The target is the Sigma S-regulator rssC of the Klebsiella/Raoultella group.

Target sequence: MKWTVLNTIICPHSGVAFSSICGLRFLKFIVWYEADILLIPGESMKLYSSKVLINNKYHFFKVYNIATYSDTQWESLRERPSCPS

Starting antibody Fv, numbered sequentially along each chain: VH: QVQLVQSGAEVKKPGSSVKVSCKASGGTFSYYAISWVRQAPGQGLEWMGWIIPSSGRTNYAQKFQGRVIITADESSNTAYMELNSLKSEDTAVYYCAKGGARDSGYYVEISRFYFAIWGQGTMVTVSS VL: DIVLTQTPLSLPVSLGDQASISCRSSQSLLDSNGNSQLHWYLQKPGQSPKLLIYKGSALASGVPDRFSGSGSGTDFTLKISRVEAEDLGVYFCSQGVKVNNFTFGAGTKLELK

Folding the sequences together gives this model.
């Protein structure tokens, strides 16, 4: 399934990033991952458990968590970026 | 905040290559999209490509595909743009640029859609 | 490539005039978040471009409120309510909707009559 990256926030001290992504017009998620591969807003990708496909190339990709998107959750992350927690 | 300082002007002969550096300070470099944009004398702006230093991923404009190589060295907080097989038409000022971001001190909100921070530019002159 | 067409290419003004610059896109500039990814820069002679307006209408930090941006989709306008001497230079619109396709308009030179 193809996803589009909407927004990305990086916690530079911990090396954790989190991105909002959109698949079907009604489905959005938040993904927490290791920032050594950084999802950039506007990118199209396919997600797997340990890798991501971008521009027909696989990149190893460590996902810490995935959750259903909400505006409240996203804004809470922006206000208090609990990257370690 | 983040400043981008570029290497000095260069004079090159046709057929040679040039490598321009762009050093970032005032924050982490690794997680930003760093773009290269050029401007020929009296002309408009032309985007060449970007790099994500943390992964080394690049995207190039079709016009420059095969001639441009963008790299980054995270340890020195420096990005590089190398342009090969130079022609007189490559005479231009070359800018590095960083997208706008909200930097709260705790996190960076990534944007690559526009260029909020520009280097001072590097003049590259290609003449025989 | 998305083509941006600026009009006019040269805009002679007197100080204190209102100025209006148009940028038209060959394709919609709405991104997946619903933002219009059309941005405006001013380049003064001998300087790097500086961001004035992003996402169609948002003023960049330090930009006076005599500048405004409007429009959506494909048609965008930058306005200066009262031109000052420091506003003279070349104005560029830009877009970066697709990650591998950034383009700029040809520029509009704002100059004294």
């Amino acid at each position: 399934m193809k996803w589009t990256v909407l927004n990305t926030i990086i916690c530079p001290h911990s090396g954790v990033a989190f991105s909002s992504i959109c698949g079907l017009r009604f489905l959005k998620f938040i993904v927490w991952y290791e920032a050594d591969i950084l999802l950039i807003p506007g990118e199209s990708m396919k997600l797997y458990s340990s890798k991501v496909l971008i521009n027909n190339k696989y990149h190893f990709f460590k996902v810490y968590n995935i959750a259903t998107y909400s505006d409240t959750q996203w804004e809470s992350l922006r206000e208090r970026p609990s990257c370690p927690s | 905040q983040v400043q981008l300082v570029q290497s000095g002007a260069e004079v090159k002969k046709p057929g040679s290559s040039v490598k321009v550096s762009c050093k970032a300070s005032g924050g982490t470099f690794s997680y930003y999209a760093i773009s290269w944009v050029r401007q020929a004398p009296g002309q408009g702006l032309e985007w060449m490509g970007w790099i994500i230093p943390s992964s080394g991923r690049t995207n190039y404009a079709q016009k420059f595909q095969g001639r441009v190589i963008i790299t980054a060295d995270e340890s020195s907080n420096t990005a590089y743009m190398e342009l090969n097989s130079l022609k007189s038409e490559d005479t231009a000022v070359y800018y590095c640029a960083k997208g706008g971001a909200r930097d709260s001190g705790y996190y960076v909100e990534i944007s690559r859609f526009y260029f909020a921070i520009w280097g001072q530019g590097t003049m590259v002159t290609v003449s025989s | 490539d998305i083509v941006l067409t600026q009009t006019p290419l040269s805009l002679p003004v007197s100080l204190g005039d209102q100025a209006s610059i148009s940028c038209r896109s060959s394709q919609s500039l709405l991104d997946s978040n619903g933002n219009s990814q059309l941005h405006w820069y001013l380049q003064k002679p001998g300087q790097s471009p500086k961001l004035l307006i992003y996402k169609g209408s948002a003023l960049a930090s330090g930009v006076p409120d005599r500048f405004s941006g409007s429009g959506s989709g494909t048609d965008f306008t930058l306005k200066i309510s009262r031109v000052e001497a420091e506003d003279l230079g070349v104005y560029f619109c830009s877009q970066g909707v697709k990650v591998n396709n950034f383009t700029f308009g040809a520029g509009t030179k704002l100059e004294l009559k």

All structures and outcomes here are computed predictions, and none comes from a laboratory measurement.

## Design 1: heavy-chain Tyr31Thr

Tyr31Thr, in CDR-H1, is predicted to impair binding severely. The tyrosine rests against target Ile10, Pro12 and Ala35, whereas with threonine the antibody cannot be placed reliably. A small, polar side chain probably cannot cover this nonpolar patch. The starting antibody remains the baseline, the best design so far.

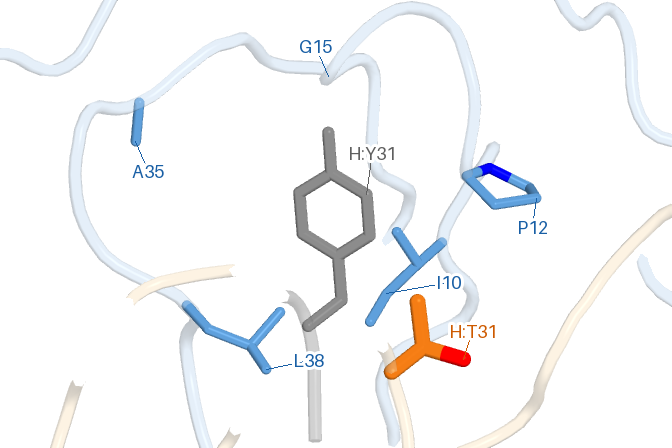
Heavy-chain Tyr31Thr near target Ile10, Pro12 and Ala35, with the old side chain gray, the new one orange and target residues blue. Each close-up shows one of several predicted models, with close polar atoms joined by dashes; some don't hold up in repeat predictions, and the text doesn't count them.

## Design 2: heavy-chain Ser54Asn/Arg57Tyr

The CDR-H2 pair Ser54Asn/Arg57Tyr underperforms in silico and is dropped. Arg57 forms a salt bridge with target Glu43, hydrogen-bonds to the Leu38 backbone and lies against Ile37 and His59. In a shifted pose, tyrosine instead meets target Ile10, Gly15 and Leu38, bonding to the Gly15 backbone. Position 54, previously at the fringe, now touches target Pro12. The lost arginine contacts may be the cost, but the two replacements cannot be separated here.

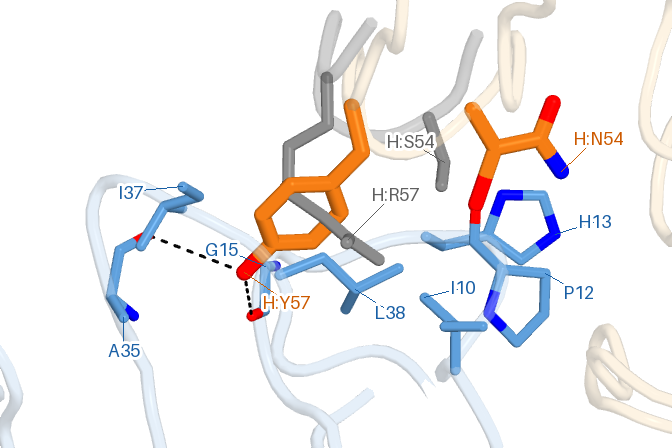
Heavy-chain Ser54Asn/Arg57Tyr near target Pro12, Gly15 and Leu38, with the old binder laid onto the new pose.

## Design 3: heavy-chain Ile110Phe

For Ile110Phe, in CDR-H3, the predicted effect is positive. Phenylalanine keeps the backbone hydrogen bond to target Thr8 and the contacts with Thr8, Ile10, Leu38 and Pro41, and it also reaches Ile40. The larger ring plausibly fills more of the hydrophobic space between the target's strand and loop. This becomes the baseline.

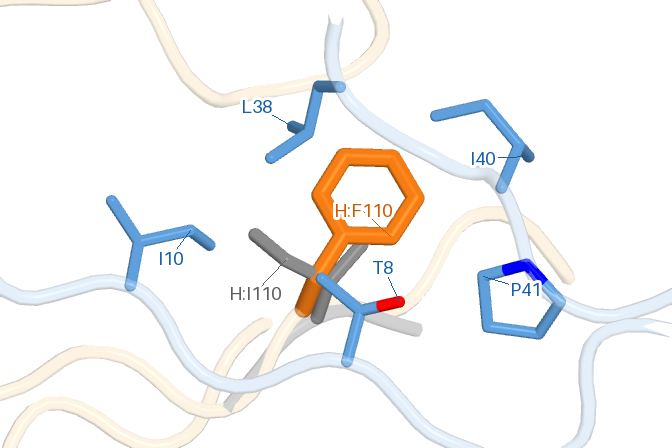
Heavy-chain Ile110Phe among target Thr8, Ile10, Leu38, Ile40 and Pro41.

## Design 4: heavy-chain Glu109Ile

Glu109Ile, next door in CDR-H3, underperforms badly in silico and is discarded. Glutamate forms a salt bridge with Arg78 on a target helix. Isoleucine cannot pair with that charge, which may be why no dependable binding arrangement emerges.

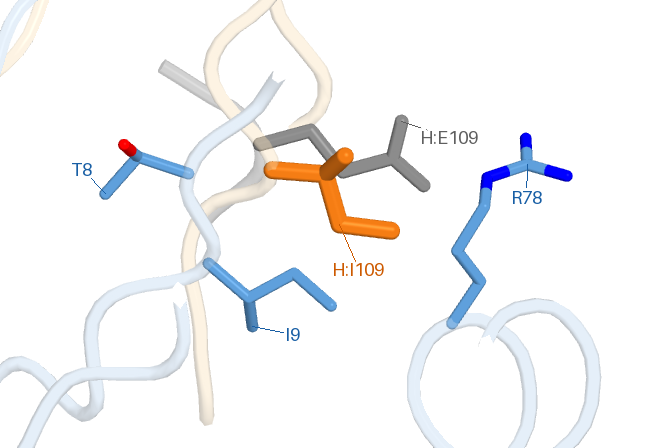
Heavy-chain Glu109Ile beside target Thr8, Ile9 and Arg78.

## Design 5: heavy-chain Tyr31Trp

Tyr31Trp leaves predicted binding essentially unchanged, so the baseline keeps tyrosine. Tryptophan covers target Ile10, Pro12 and Ala35 as before and adds Leu38, while heavy-chain Phe110 loses its own contact with that leucine. Taken with the threonine result, this suggests that an aromatic ring suits position 31 but extra size adds little.

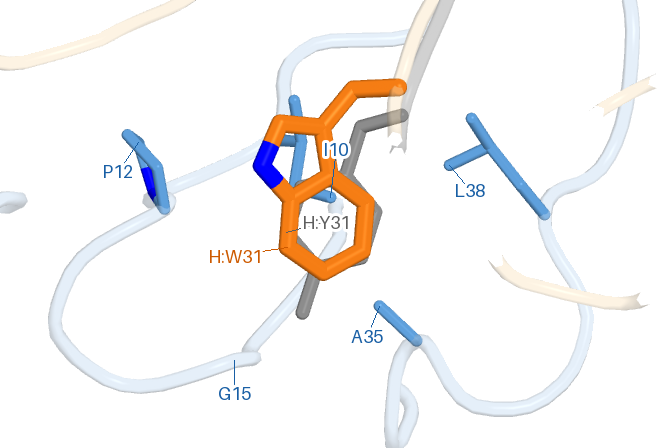
Heavy-chain Tyr31Trp with target Ile10, Pro12, Ala35 and Leu38.

## Design 6: heavy-chain Val108Phe

Val108Phe, in CDR-H3, has a strongly negative predicted effect and is not kept. The backbone hydrogen bond to target Ile10 survives, but valine's packing against Ile10 and Pro12 disappears, and heavy-chain Arg57 leaves target His59. The ring may be too bulky to settle where the two backbones pair.

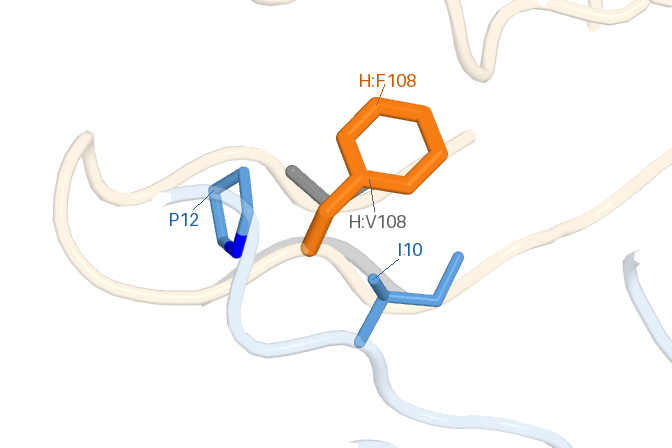
Heavy-chain Val108Phe next to target Ile10 and Pro12.

## Design 7: light-chain Ser32Lys

Ser32Lys, in CDR-L1, is neutral in silico, and the baseline stands. Serine only grazes target Thr4 and Leu6, while lysine lies against Thr4 and hydrogen-bonds to it. A peripheral bond like this may barely repay the cost of ordering a flexible side chain.

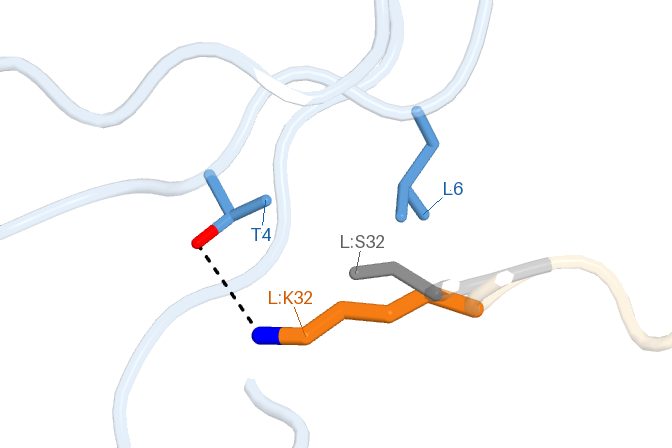
Light-chain Ser32Lys near target Thr4 and Leu6.

## Design 8: heavy-chain Arg102Gln

With Arg102Gln, in CDR-H3, predicted binding stays level, so arginine is retained. Glutamine removes a positive charge near target Arg78 but finds no lasting contact. Heavy-chain Tyr106 gains target Arg80, while heavy-chain Arg57 and Tyr107 lose target Ile37 and Pro81, respectively. The repulsion may be weak, or its relief offset by these changes.

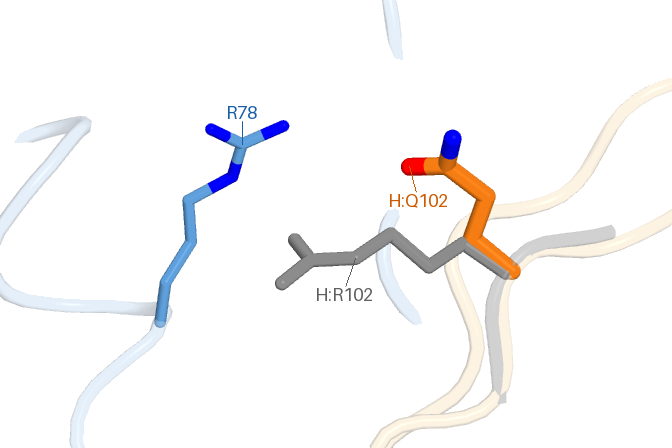
Heavy-chain Arg102Gln and target Arg78.

## Design 9: heavy-chain Glu109Asp

Glu109Asp is predicted to impair binding sharply and is set aside. Aspartate still pairs with target Arg78 and touches Ile9, but the pose shifts. Heavy-chain Ser111 gains hydrogen bonds, yet heavy-chain Arg112 approaches the like charge of target Arg78, and heavy-chain Tyr31, Ile52 and Arg57 lose contacts. Position 109 seems to need glutamate's reach as well as its charge.

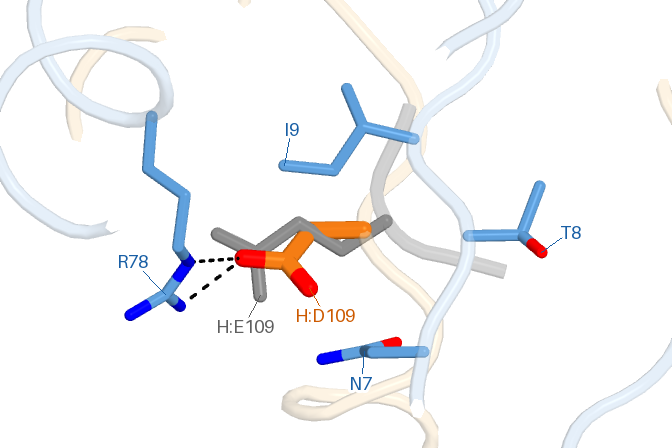
Heavy-chain Glu109Asp with target Asn7, Ile9 and Arg78.

## Design 10: heavy-chain Val108Ile

Val108Ile outperforms the baseline in silico and is carried forward. Both residues bond to the backbone of target Ile10 and sit against Ile10 and Pro12, so the contacts do not explain the gain. Isoleucine may fit more snugly while keeping valine's beta-branching, which favors an extended backbone.

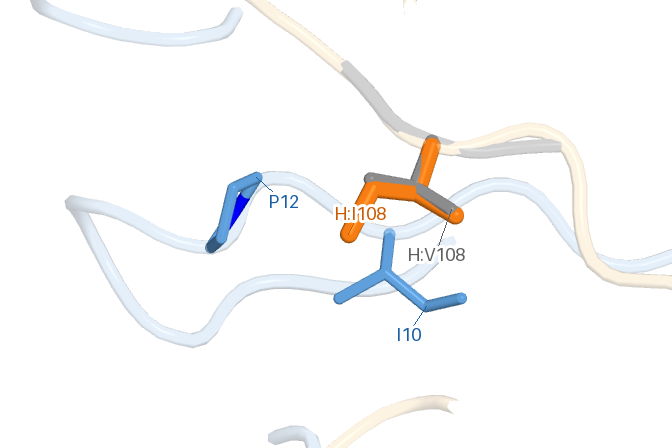
Heavy-chain Val108Ile beside target Ile10 and Pro12.

## Design 11: light-chain Gln37Arg

The predicted effect of Gln37Arg, in CDR-L1, is strongly negative, and glutamine stays. Neither residue holds a stable contact with the target, so the harm looks indirect. Heavy-chain Arg57 loses target His59, heavy-chain Phe110 loses target Leu38, and light-chain Asn33 loses target Leu6.

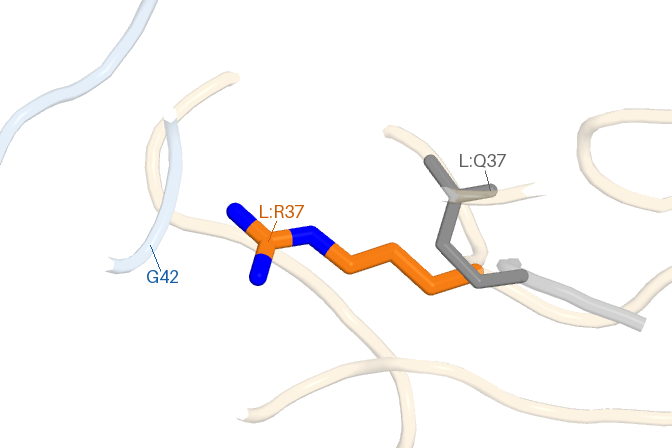
Light-chain Gln37Arg and target Gly42.

## Design 12: heavy-chain Ser111Thr

Ser111Thr, in CDR-H3, is predicted to improve binding and joins the baseline. Serine has no consistent partner, whereas threonine brushes target Leu6, Asn7 and Pro41, and heavy-chain Arg112 now rests on that proline. The added methyl group may fill a small gap or steady the loop.

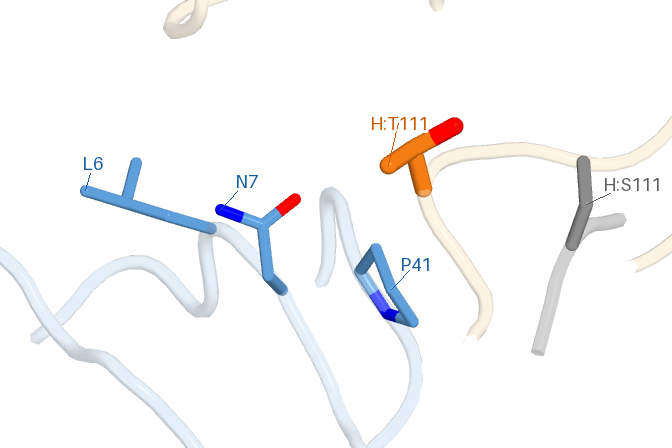
Heavy-chain Ser111Thr near target Leu6, Asn7 and Pro41, with the old binder laid onto the new pose.

## Design 13: heavy-chain Trp50Phe/Ile108Leu

Trp50Phe/Ile108Leu underperforms by a wide margin in silico, and neither replacement is kept. In CDR-H2, phenylalanine settles against target Ile40, which tryptophan only skims. In CDR-H3, leucine gives up both the backbone bond and the packing with target Ile10. This fits a preference for beta-branching at 108, although position 50 may share the blame.

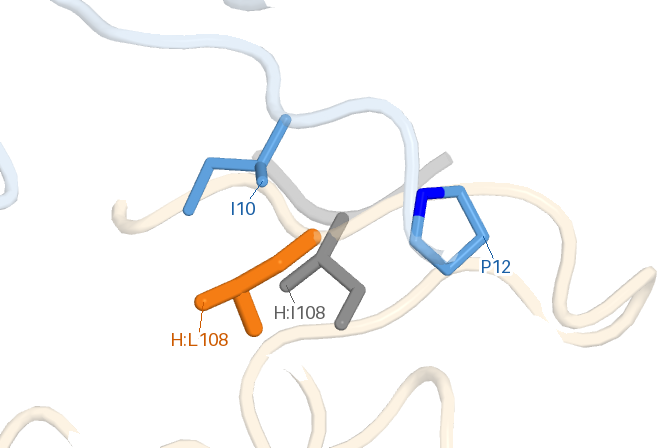
Heavy-chain Ile108Leu with target Ile10 and Pro12.

## Design 14: light-chain Gln37Arg

Gln37Arg, now on the baseline containing heavy-chain Thr111, is again predicted to impair binding greatly and is dropped. Unlike glutamine, arginine just reaches target Pro41 and Gly42, but heavy-chain Ile108 and Arg112 lose their packing with target Ile10 and Pro41, respectively. A long, charged side chain here may disturb CDR-H3.

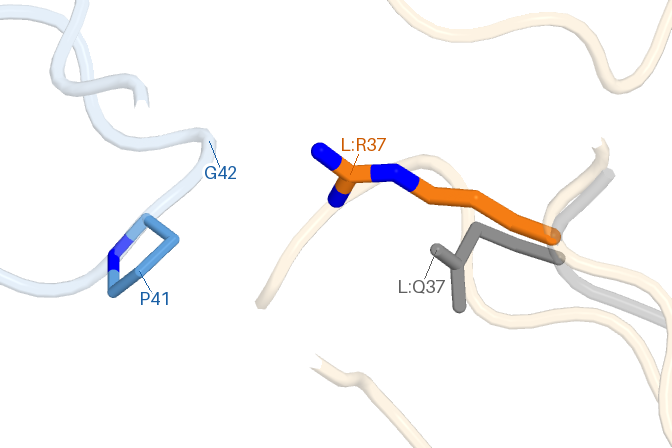
Light-chain Gln37Arg near target Pro41 and Gly42.

## Design 15: heavy-chain Arg57Phe

Arg57Phe has a large negative effect on predicted binding, leaving the baseline as it is. Phenylalanine can supply neither the salt bridge to target Glu43 nor the side-chain hydrogen bond to the Leu38 backbone, and the antibody's placement becomes uncertain. As in design 2, an aromatic ring appears a poor substitute for arginine's polar contacts.

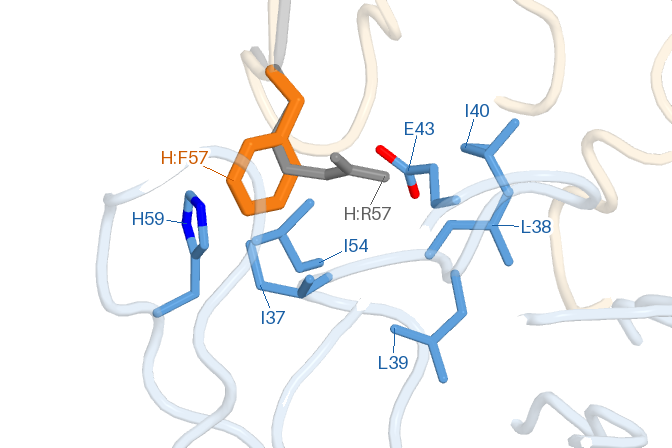
Heavy-chain Arg57Phe near target Leu38, Glu43 and His59, with the variant laid onto the earlier design's pose.

## Design 16: heavy-chain Tyr106Gly

Tyr106Gly, in CDR-H3, underperforms heavily in silico and is not adopted. Tyrosine bonds to the backbone of target Arg78 and leans on Arg80, while glycine makes only glancing contact with Ile10, Pro12 and Cys83. Some packing is gained elsewhere, but heavy-chain Tyr107 also loses target Arg78. A looser hold on the helix and a more flexible loop are both plausible causes.

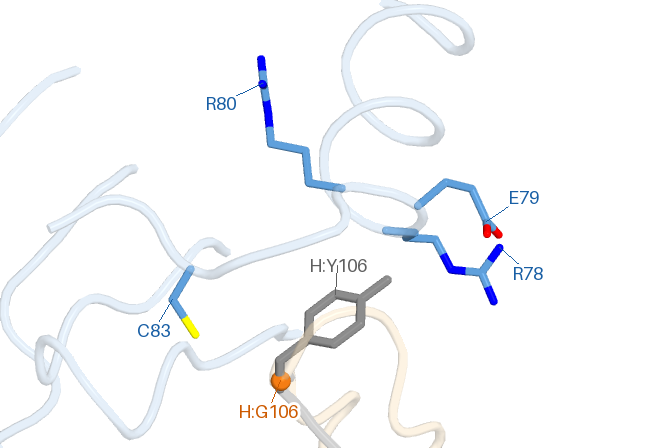
Heavy-chain Tyr106Gly beside target Arg78, Arg80 and Cys83.

## Design 17: heavy-chain Tyr107Met/Arg112Ala

For the CDR-H3 pair Tyr107Met/Arg112Ala, the predicted effect is positive, and both enter the baseline. Methionine keeps tyrosine's contacts with target Ile9, Arg78 and Cys83, while alanine largely gives up arginine's contacts with target Pro41 and Gly42. Heavy-chain Trp50 and Ile108 and light-chain Ser32 gain packing, while heavy-chain Tyr106 loses its hydrogen bond and Phe110 some packing. This mixed exchange does not clearly explain the gain, and neither replacement can be credited alone.

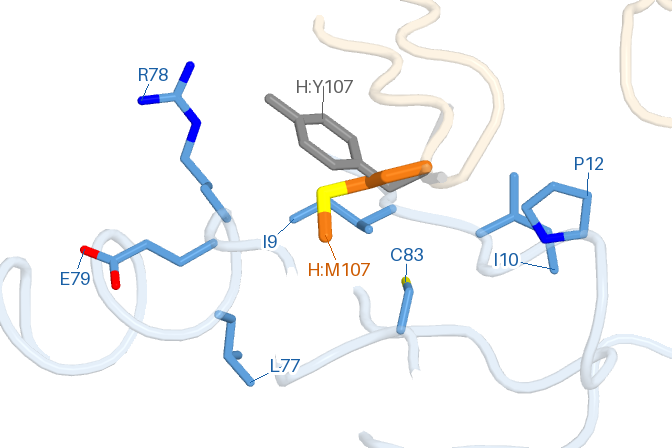
Heavy-chain Tyr107Met among target Ile9, Arg78 and Cys83.

## Design 18: light-chain Ser32Gly

Ser32Gly makes no appreciable difference in silico, so serine stays. In this baseline serine lies against target Leu6, Cys22 and Phe26, whereas glycine only skirts Leu6, Cys22 and Lys28. With lysine also neutral, this side chain seems to contribute little.

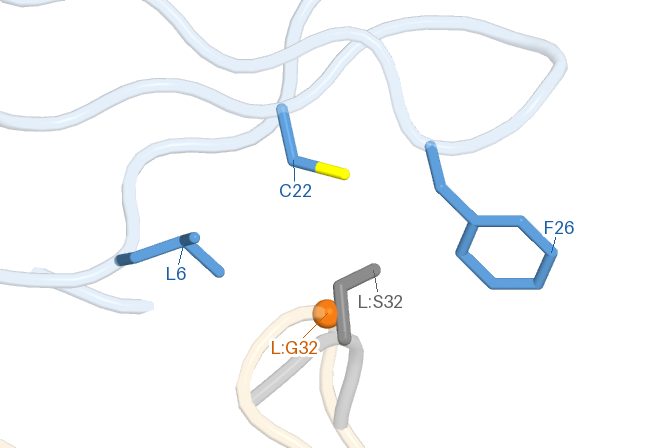
Light-chain Ser32Gly near target Leu6, Cys22 and Phe26.

## What the predictions favor

The best design overall is design 17, which is predicted to bind far better than the starting antibody. It carries heavy-chain Tyr107Met/Val108Ile/Ile110Phe/Ser111Thr/Arg112Ala and an unchanged light chain.

Final sequence: VH: QVQLVQSGAEVKKPGSSVKVSCKASGGTFSYYAISWVRQAPGQGLEWMGWIIPSSGRTNYAQKFQGRVIITADESSNTAYMELNSLKSEDTAVYYCAKGGARDSGYMIEFTAFYFAIWGQGTMVTVSS VL: DIVLTQTPLSLPVSLGDQASISCRSSQSLLDSNGNSQLHWYLQKPGQSPKLLIYKGSALASGVPDRFSGSGSGTDFTLKISRVEAEDLGVYFCSQGVKVNNFTFGAGTKLELK

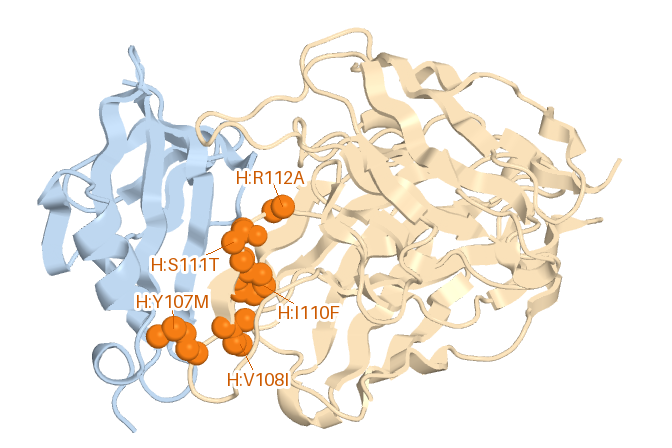
The final complex, with the target pale blue, the binder pale orange and side chains that differ from the start as orange spheres.

The predictions favor a CDR-H3 that runs along the target's strand, with heavy-chain positions 108 and 110 bonding backbone to backbone with target Ile10 and Thr8. Modest additions of nonpolar bulk suit this heavy-chain stretch: beta-branched isoleucine at 108, phenylalanine at 110 and threonine at 111. Toward the target's helix, they favor heavy-chain Glu109 paired with target Arg78 and heavy-chain Tyr106 against target Arg80. Heavy-chain Met107 and Ala112 are supported only as a pair.

Outside that loop, the favored anchors are an aromatic ring at heavy-chain 31, over target Ile10 and Pro12, and heavy-chain Arg57, bridging target Glu43 and the Leu38 backbone. Light-chain 32 and heavy-chain 102 tolerate the replacements tried.

In the heavy chain, the predictions argue against small residues at 31 or 106, aromatics at 57, phenylalanine and possibly leucine at 108, and a shorter or uncharged side chain at 109. They also disfavor arginine at light-chain 37, even though that position hardly meets the target.